The target is a CSD domain-containing protein from Bacillota, possibly just one domain of it: MGGSRKEDRATVEHGTVKWFDPVKGYGFIAGDNGKETFVHQSDILMRGFRHLETGERVSYRVKATEKGDKAIDVISE

The starting design is an 80-residue minibinder: SYTKKDIKRIADEFRRNGYSPKEAGEEMFNILMENIGGSAGDLVKHTTELVKETKDPYAKEVFIHLSREFDKYLLDMANQ

Folding the sequences together gives this model.
């Protein structure tokens, strides 16, 4: 599994922020493909304030972890 | 899949079976994660809202513990 993850050139996905809790530093994205993906503030590629707003459009890639999939390279559109 | 009403009913079941709020919160986390199906985000959000809006001391404490379990799990995922 590890090698395929390193080879994964995950496509950029698009979605809408379902909710984000700025105190806890995490939230969830509703992907345009119908898949929900976890996002942590550390994976948001923004200057300054690293938080998202409900309904915000984002691009991201999906990284598989042992505990599930998370969104990385999250950029507000 | 799980609504706030479902989460409340499960907490009431643990109360009826004599679980402490901490034990109930921890066991609820295990049950809910095993049966989650597809929408962890709704479950986590419902739990956070229940912590804020629940007045019953036992149930509120259960939801605080449940919310802490979700936080631990998700922050662990964030570090991977």
């Amino acid at each position: 599994m590890g090698g395929s993850r390193k080879e994964d050139r995950a496509t950029v996905e698009h979605g809408t922020v379902k909710w984000f809790d700025p105190v806890k530093g995490y939230g969830f994205i509703a992907g345009d493909n119908g898949k929900e993906t976890f996002v942590h503030q550390s994976d948001i590629l923004m200057r300054g304030f690293r938080h998202l707003e409900t309904g915000e459009r984002v691009s991201y890639r999906v990284k598989a972890t042992e505990k599930g999939d998370k969104a990385i390279d999250v950029i507000s559109e | 899949s799980y609504t706030k009403k479902d989460i409340k009913r499960i907490a009431d079941e643990f109360r009826r079976n004599g679980y402490s709020p901490k034990e109930a919160g921890e066991e609820m986390f295990n049950i809910l994660m095993e049966n989650i199906g597809g929408s962890a985000g709704d479950l986590v959000k419902h739990t956070t809202e229940l912590v804020k809006e629940t007045k019953d001391p036992y149930a509120k404490e259960v939801f605080i513990h449940l919310s802490r379990e979700f936080d631990k799990y998700l922050l662990d995922m964030a570090n991977q």

The target site is a strand surface bearing the aromatics Trp19, Tyr26, Phe28 and Phe38, alongside charged Lys18, Lys24, Glu36 and Lys67. The binder meets it mainly through helix 3 (including positions 40 to 48) and helix 4 (including 67 to 78). Every structure and binding outcome here is computed rather than measured. Each trial modifies the baseline, meaning the best design so far.

## Trial 1: positions 48 and 74

With tyrosine in place of Thr48 and glycine in place of Leu74, predicted recognition of the target is far poorer than the baseline's. Thr48 only grazes the target, whereas Leu74 rests against target Tyr26, Phe28 and Phe38. The variant cannot be placed reliably, but glycine plausibly removes that hydrophobic contact and loosens the helix.

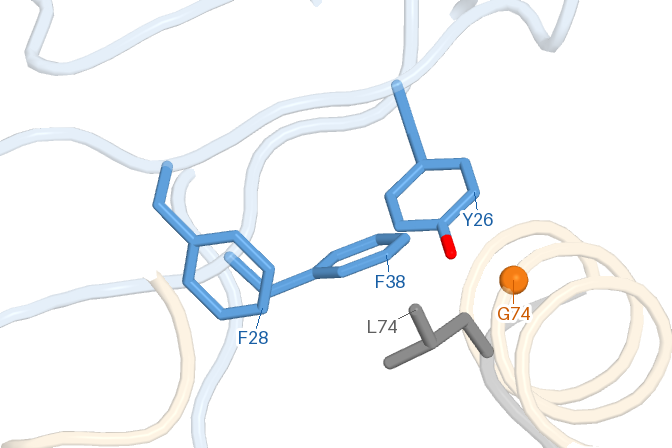
Glycine in place of Leu74 near target Tyr26, Phe28 and Phe38, with old side chains gray, new ones orange and target residues blue. Each close-up shows one of several predicted models, with close polar atoms joined by dashes; the text counts only contacts that most of the models share.

## Trial 2: positions 68 and 76

This mutant has glutamate in place of Arg68 and serine in place of Asp76; modelled binding is preserved, and the baseline stays. Position 68 makes no lasting contact either way. Ser76 trades a salt bridge to target Lys67 for a hydrogen bond, suggesting the charge is dispensable.

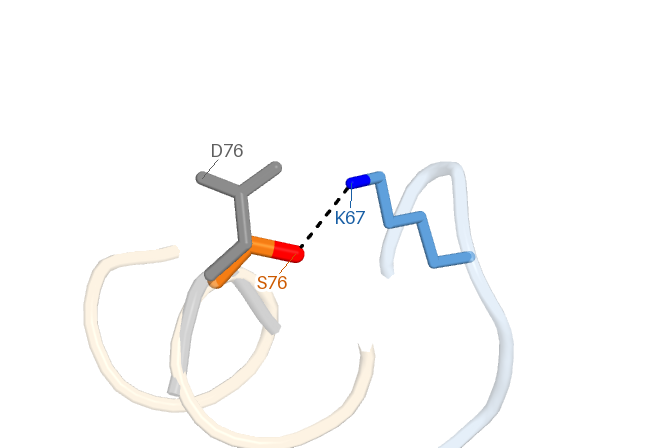
Serine in place of Asp76, beside target Lys67.

## Trial 3: positions 76 and 77

Predicted binding with tryptophan in place of Asp76 and tyrosine in place of Met77 worsens. Trp76 lies against target Glu66 and Lys67 but cannot form the salt bridge. Tyr77 still reaches target Phe38, while binder Ala78 loses its hold on target Phe38 and Lys70, so the rings may crowd out a useful neighbour.

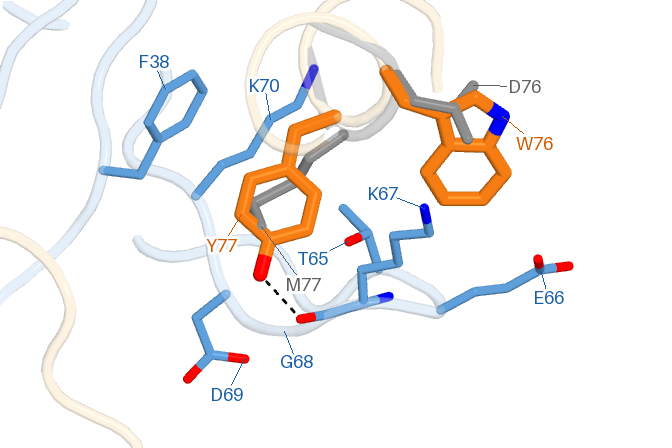
Tryptophan at 76 and tyrosine at 77, near target Phe38, Glu66, Lys67 and Lys70.

## Trial 4: positions 71 and 75

Compared with the baseline, the binder carrying methionine in place of Asp71 and phenylalanine in place of Leu75 shows a large loss of predicted affinity. No dependable pose emerges. Methionine cannot reproduce Asp71's salt bridge to target Lys24 or its hydrogen bond to target Tyr26, although extra bulk at the lightly engaged position 75 may also matter.

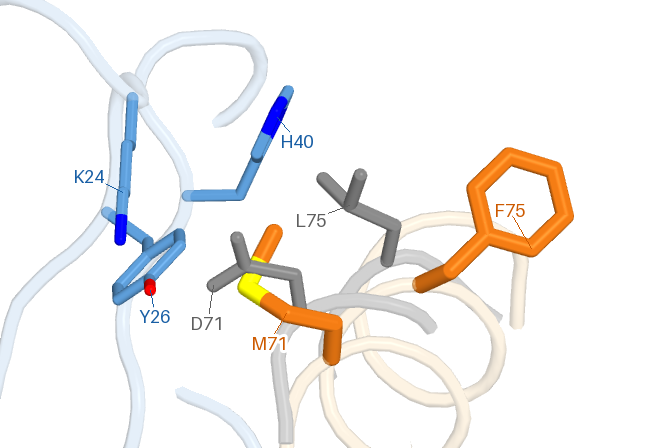
Methionine at 71 and phenylalanine at 75, near target Lys24, Tyr26 and His40.

## Trial 5: positions 44 and 73

There is reason to expect that methionine in place of Val44 and valine in place of Tyr73 make binding much weaker. Val44 sits against target Trp19 and Tyr26, and Tyr73 lies along target Lys67, hydrogen bonding to its backbone. The variant's placement is uncertain, and either swap could be responsible.

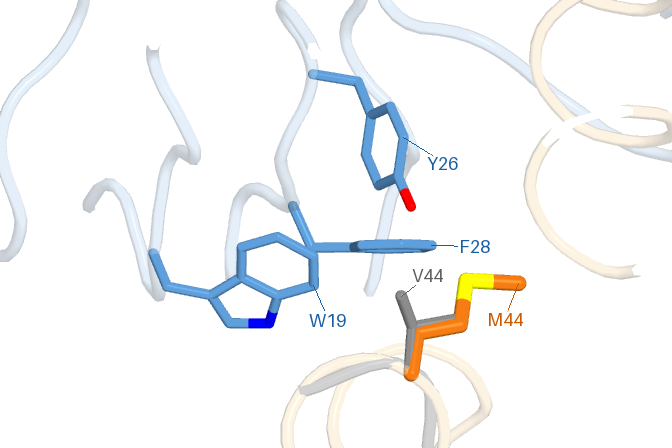
Methionine in place of Val44, near target Trp19, Tyr26 and Phe28.

## Trial 6: positions 42 and 76

Leucine in place of Asp42 and serine in place of Asp76: a far worse predicted binder, with no trustworthy pose. Ser76 is tolerated in trial 2, so suspicion falls on Leu42, which cannot keep aspartate's salt bridge to target Lys18.

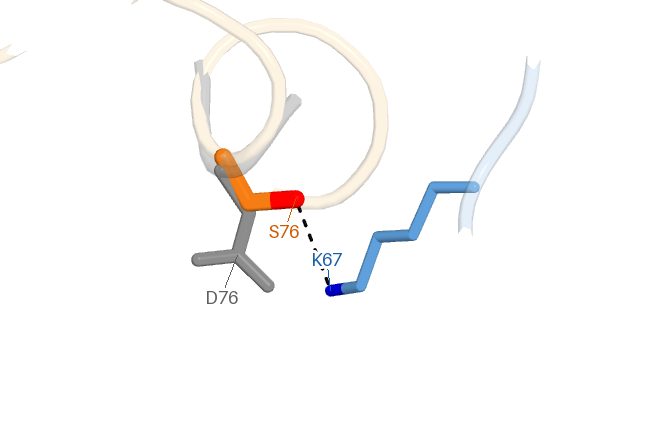
Serine in place of Asp76, with target Lys67.

## Trial 7: positions 45, 73 and 77

With arginine in place of Lys45, glutamine in place of Tyr73 and isoleucine in place of Met77, predicted recognition improves over the baseline. Arg45 stays against target Trp19, and Gln73 keeps the hydrogen bond to target Lys67's backbone but loses the packing. Ile77 still covers target Phe38 and exchanges target Thr65 for Lys70. Its branched shape may fit better, though no swap is isolated. All three carry forward.

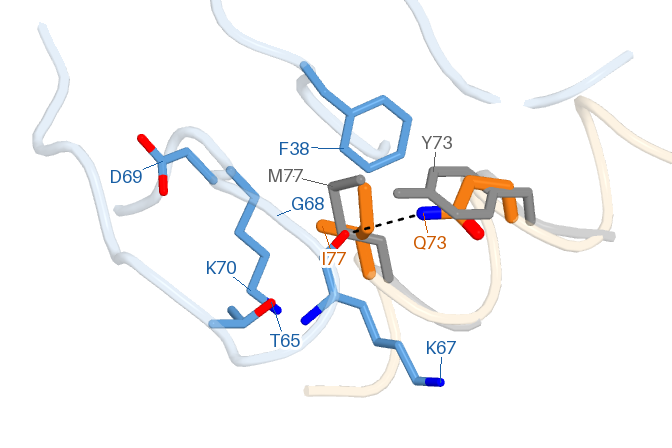
Isoleucine at 77 and glutamine at 73, near target Phe38, Thr65, Lys67 and Lys70.

## Trial 8: positions 74, 77 and 78

This mutant has tyrosine in place of Leu74, lysine in place of Ile77 and leucine in place of Ala78; modelled binding is greatly diminished. All three original residues touch target Phe38. Added bulk and charge probably disrupt this hydrophobic cluster, but there is no reliable pose to confirm it.

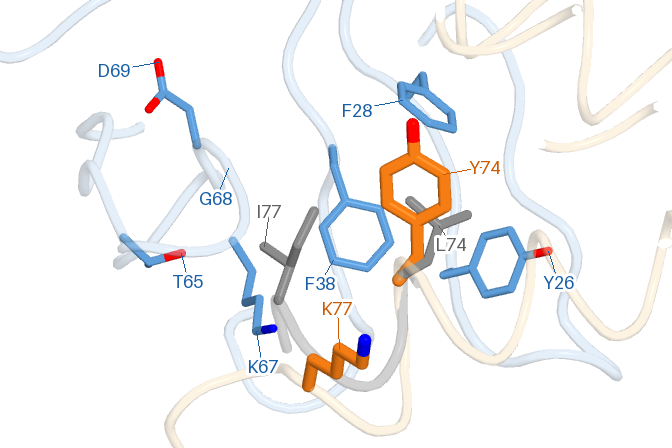
Lysine at 77 and tyrosine at 74, laid onto the earlier design's pose near target Tyr26, Phe28 and Phe38.

## Trial 9: positions 40 and 67

Predicted binding with isoleucine in place of Ala40 and aspartate in place of Ser67 improves. Position 40 keeps its contacts while offering target Phe28 a larger hydrophobic side chain, and Asp67 turns a hydrogen bond to target Lys24 into a salt bridge. Either could outweigh binder Val44's lost contact with target Tyr26. Both join the baseline.

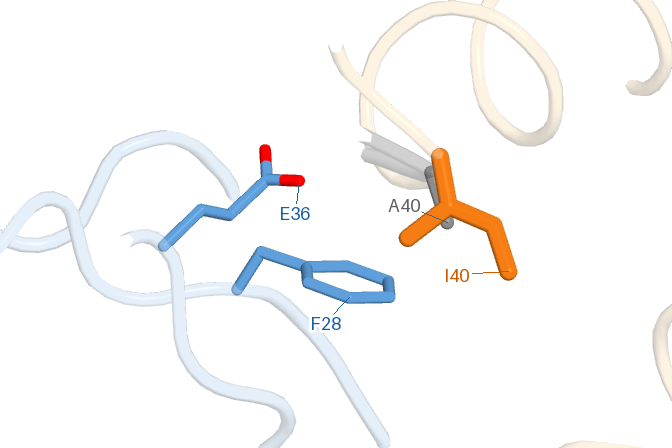
Isoleucine in place of Ala40, beside target Phe28 and Glu36.

## Trial 10: positions 40, 76 and 77

Against the baseline, the binder carrying leucine in place of Ile40, glutamate in place of Asp76 and tyrosine in place of Ile77 loses predicted affinity. The first two keep their contacts. Tyr77 gives up target Gly68 and Lys70 and takes over binder Gln73's hydrogen bond to target Lys67's backbone, making it the likeliest cause.

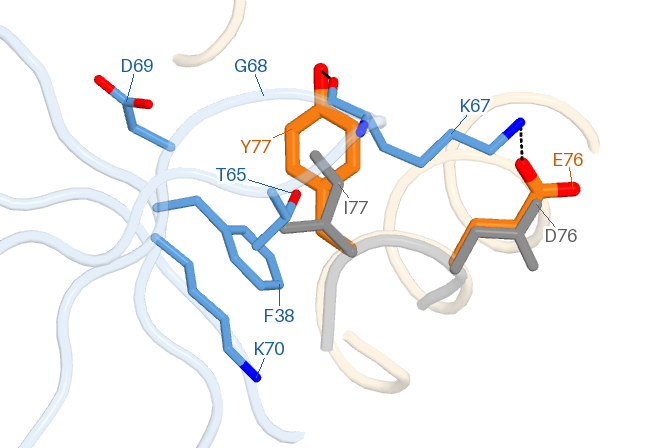
Tyrosine at 77 and glutamate at 76, near target Phe38, Lys67, Gly68 and Lys70.

## Trial 11: positions 40 and 73

Leucine in place of Ile40 and tyrosine in place of Gln73 are expected to make binding stronger. Leu40 has the same partners as isoleucine. Tyr73 restores packing along target Lys67, plausibly because a ring suits lysine's hydrocarbon stem, and binder Gln80 gains a hydrogen bond to target Glu66's backbone. The credit cannot be divided, and both swaps are kept.

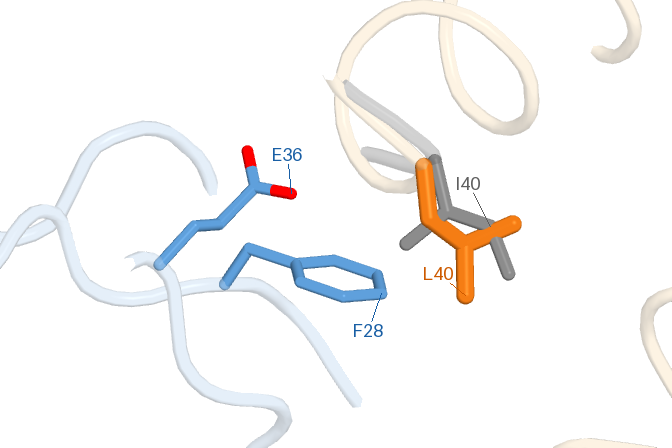
Leucine in place of Ile40, beside target Phe28 and Glu36.

## Trial 12: positions 45 and 76

Alanine in place of Arg45 and glutamate in place of Asp76: essentially no change in predicted binding. Alanine still touches target Trp19 and glutamate keeps the salt bridge to target Lys67, so length seems unimportant at both positions. The baseline stands.

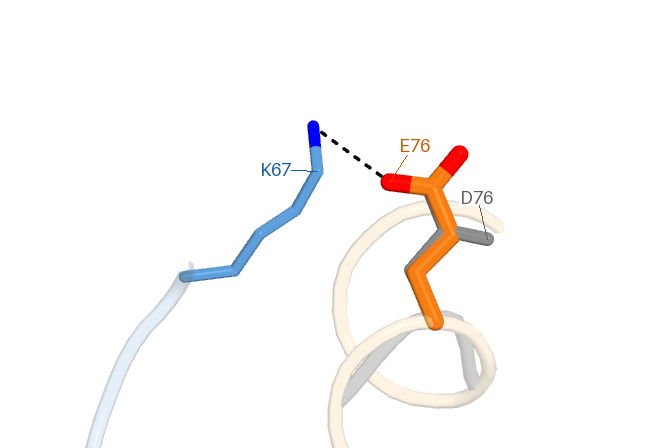
Glutamate in place of Asp76, beside target Lys67.

## Trial 13: positions 44, 67 and 74

With methionine in place of Val44, glutamate in place of Asp67 and tyrosine in place of Leu74, computed recognition is far poorer than the baseline's. Glu67 retains the salt bridge to target Lys24. However, Met44 leaves target Trp19 for Tyr26 and Phe28, while binder Tyr74 and Leu75 lose target Tyr26. The larger residues may compete for room over the aromatics.

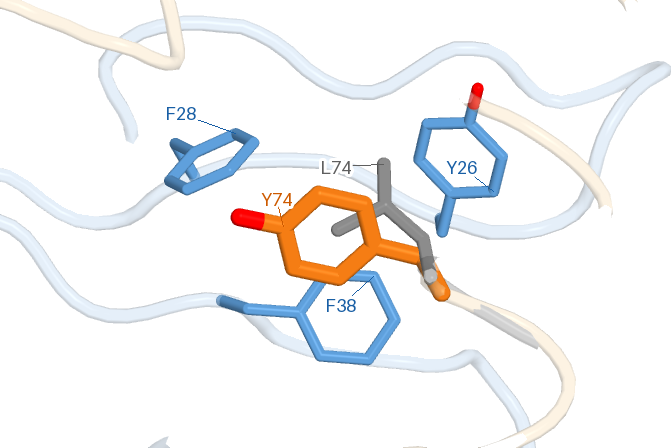
Tyrosine in place of Leu74, near target Tyr26, Phe28 and Phe38.

## Trial 14: positions 40 and 77

This mutant has isoleucine in place of Leu40 and methionine in place of Ile77; predicted binding is diminished. Position 40 keeps its partners, while Met77 regains target Thr65 and loses target Lys70. That fits a preference for isoleucine at 77, though shape at 40 may contribute.

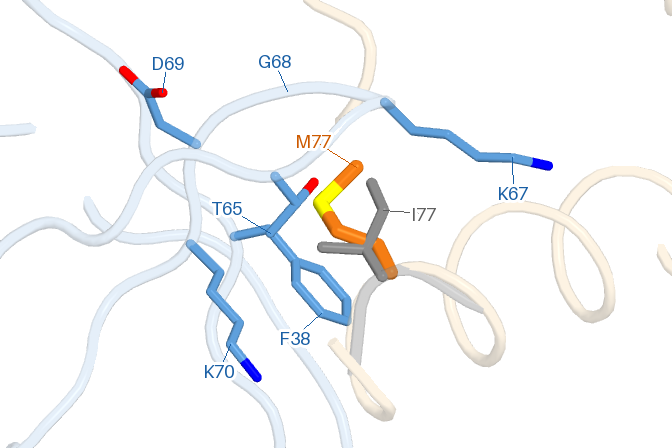
Methionine in place of Ile77, near target Phe38, Thr65 and Lys70.

## Trial 15: positions 39, 44 and 75

Modelled binding with asparagine in place of Ser39, tyrosine in place of Val44 and alanine in place of Leu75 worsens sharply. Loop residue 39 loses its hydrogen bonds to target Lys18 and Glu36, and Ala75 no longer reaches target Tyr26. Tyr44 adds contacts with target Tyr26 and Lys24, apparently without compensating.

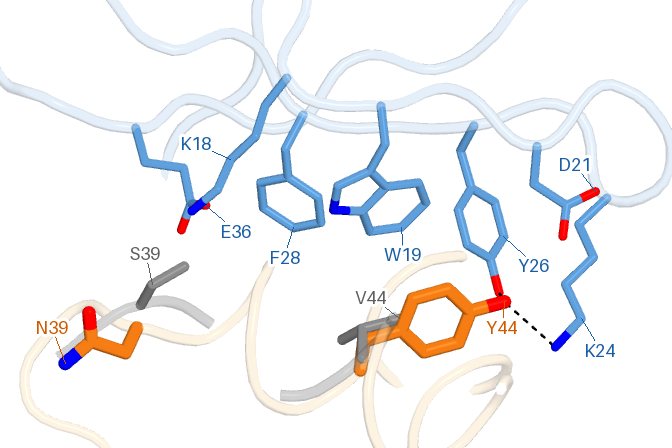
Tyrosine at 44 and asparagine at 39, near target Lys18, Trp19, Lys24, Tyr26 and Glu36.

## Trial 16: positions 7 and 41

Compared with the baseline, the binder carrying leucine in place of Ile7 and alanine in place of Gly41 shows about the same predicted affinity. Position 7, in helix 1, makes no persistent contact. Ala41 gains packing against target Lys18 and Phe28, perhaps offsetting the loss of backbone hydrogen bonds from positions 40 and 41 to target Glu36. Neither swap is kept.

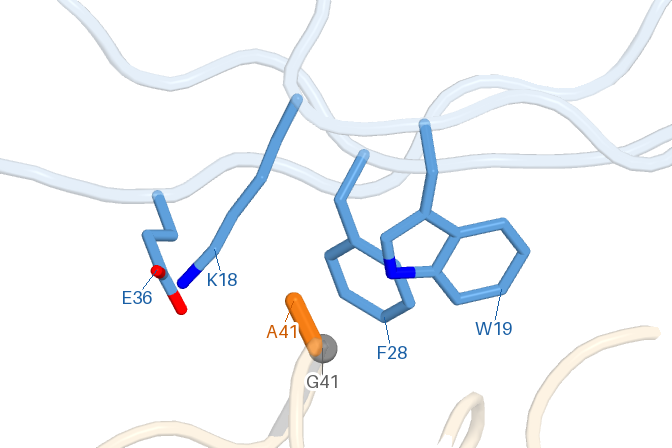
Alanine in place of Gly41, near target Lys18, Trp19, Phe28 and Glu36.

## Trial 17: positions 14 and 41

Leucine in place of Phe14 and alanine in place of Gly41 are expected to make binding neither stronger nor weaker. Position 14, also in helix 1, does not engage the target steadily, and Ala41 repeats its exchange of hydrogen bonding for packing. The baseline is unchanged.

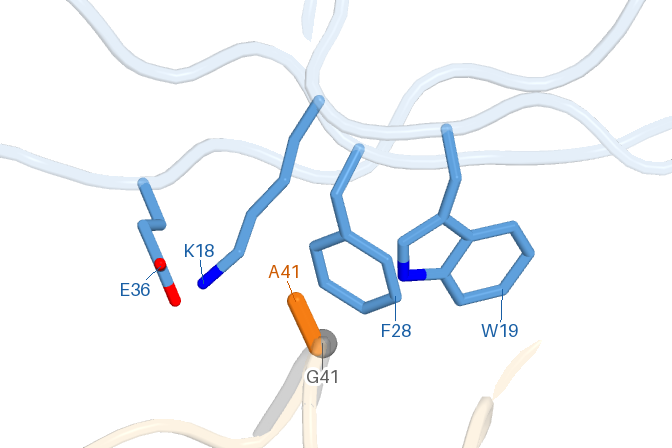
Alanine in place of Gly41, among target Lys18, Trp19, Phe28 and Glu36.

## Trial 18: positions 41 and 73

Tyrosine in place of Gly41 and aspartate in place of Tyr73: a much worse predicted binder. Tyr41 packs broadly but loses the backbone hydrogen bonds to target Trp19 and Glu36, and binder Ser39 and Asp42 release target Lys18, suggesting the ring acts as a wedge. Asp73 hardly reaches target Lys67, which may add to the loss.

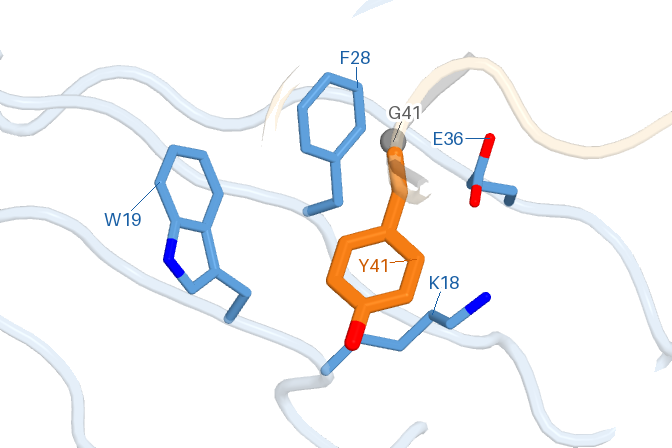
Tyrosine in place of Gly41, near target Lys18, Trp19, Phe28 and Glu36.

## What the target wants

The best design overall comes from trial 11: SYTKKDIKRIADEFRRNGYSPKEAGEEMFNILMENIGGSLGDLVRHTTELVKETKDPYAKEVFIHLDREFDKYLLDIANQ

It differs from the start by Leu40, Arg45, Asp67 and Ile77, and is predicted to bind far better, with a confidently modelled interface.

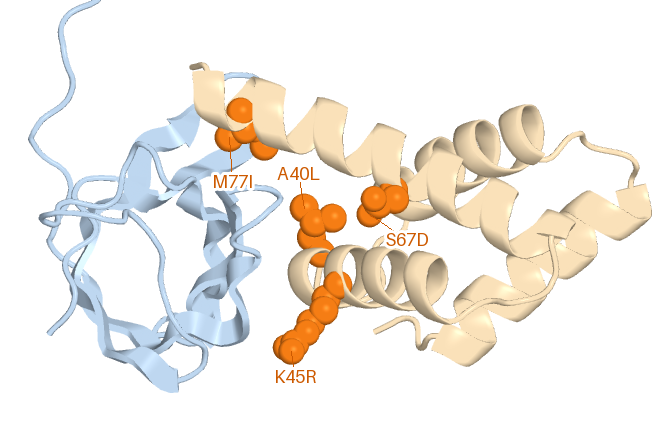
The final complex, with the target pale blue, the binder pale orange and side chains that differ from the start as orange spheres.

The predictions favor medium-sized aliphatic side chains over the target's aromatics: binder Leu40 on target Phe28, Val44 on target Trp19, Leu74 across target Tyr26, Phe28 and Phe38, and Ile77, beside small Ala78, on target Phe38.

Around that core, they favor acids facing lysines, with binder Asp42 at target Lys18 and binder Asp67 and Asp71 at target Lys24. The best models also keep binder Tyr73 along target Lys67, a hydrogen-bonding Ser39, and glycine or alanine at 41. Positions 45 and 76 appear more forgiving.

They disfavor large rings at 41 and 77, extra bulk at 44, glycine or tyrosine at 74, and hydrophobic replacements for the acids at 42 and 71. Since every trial combines swaps, these preferences for individual positions remain inferences.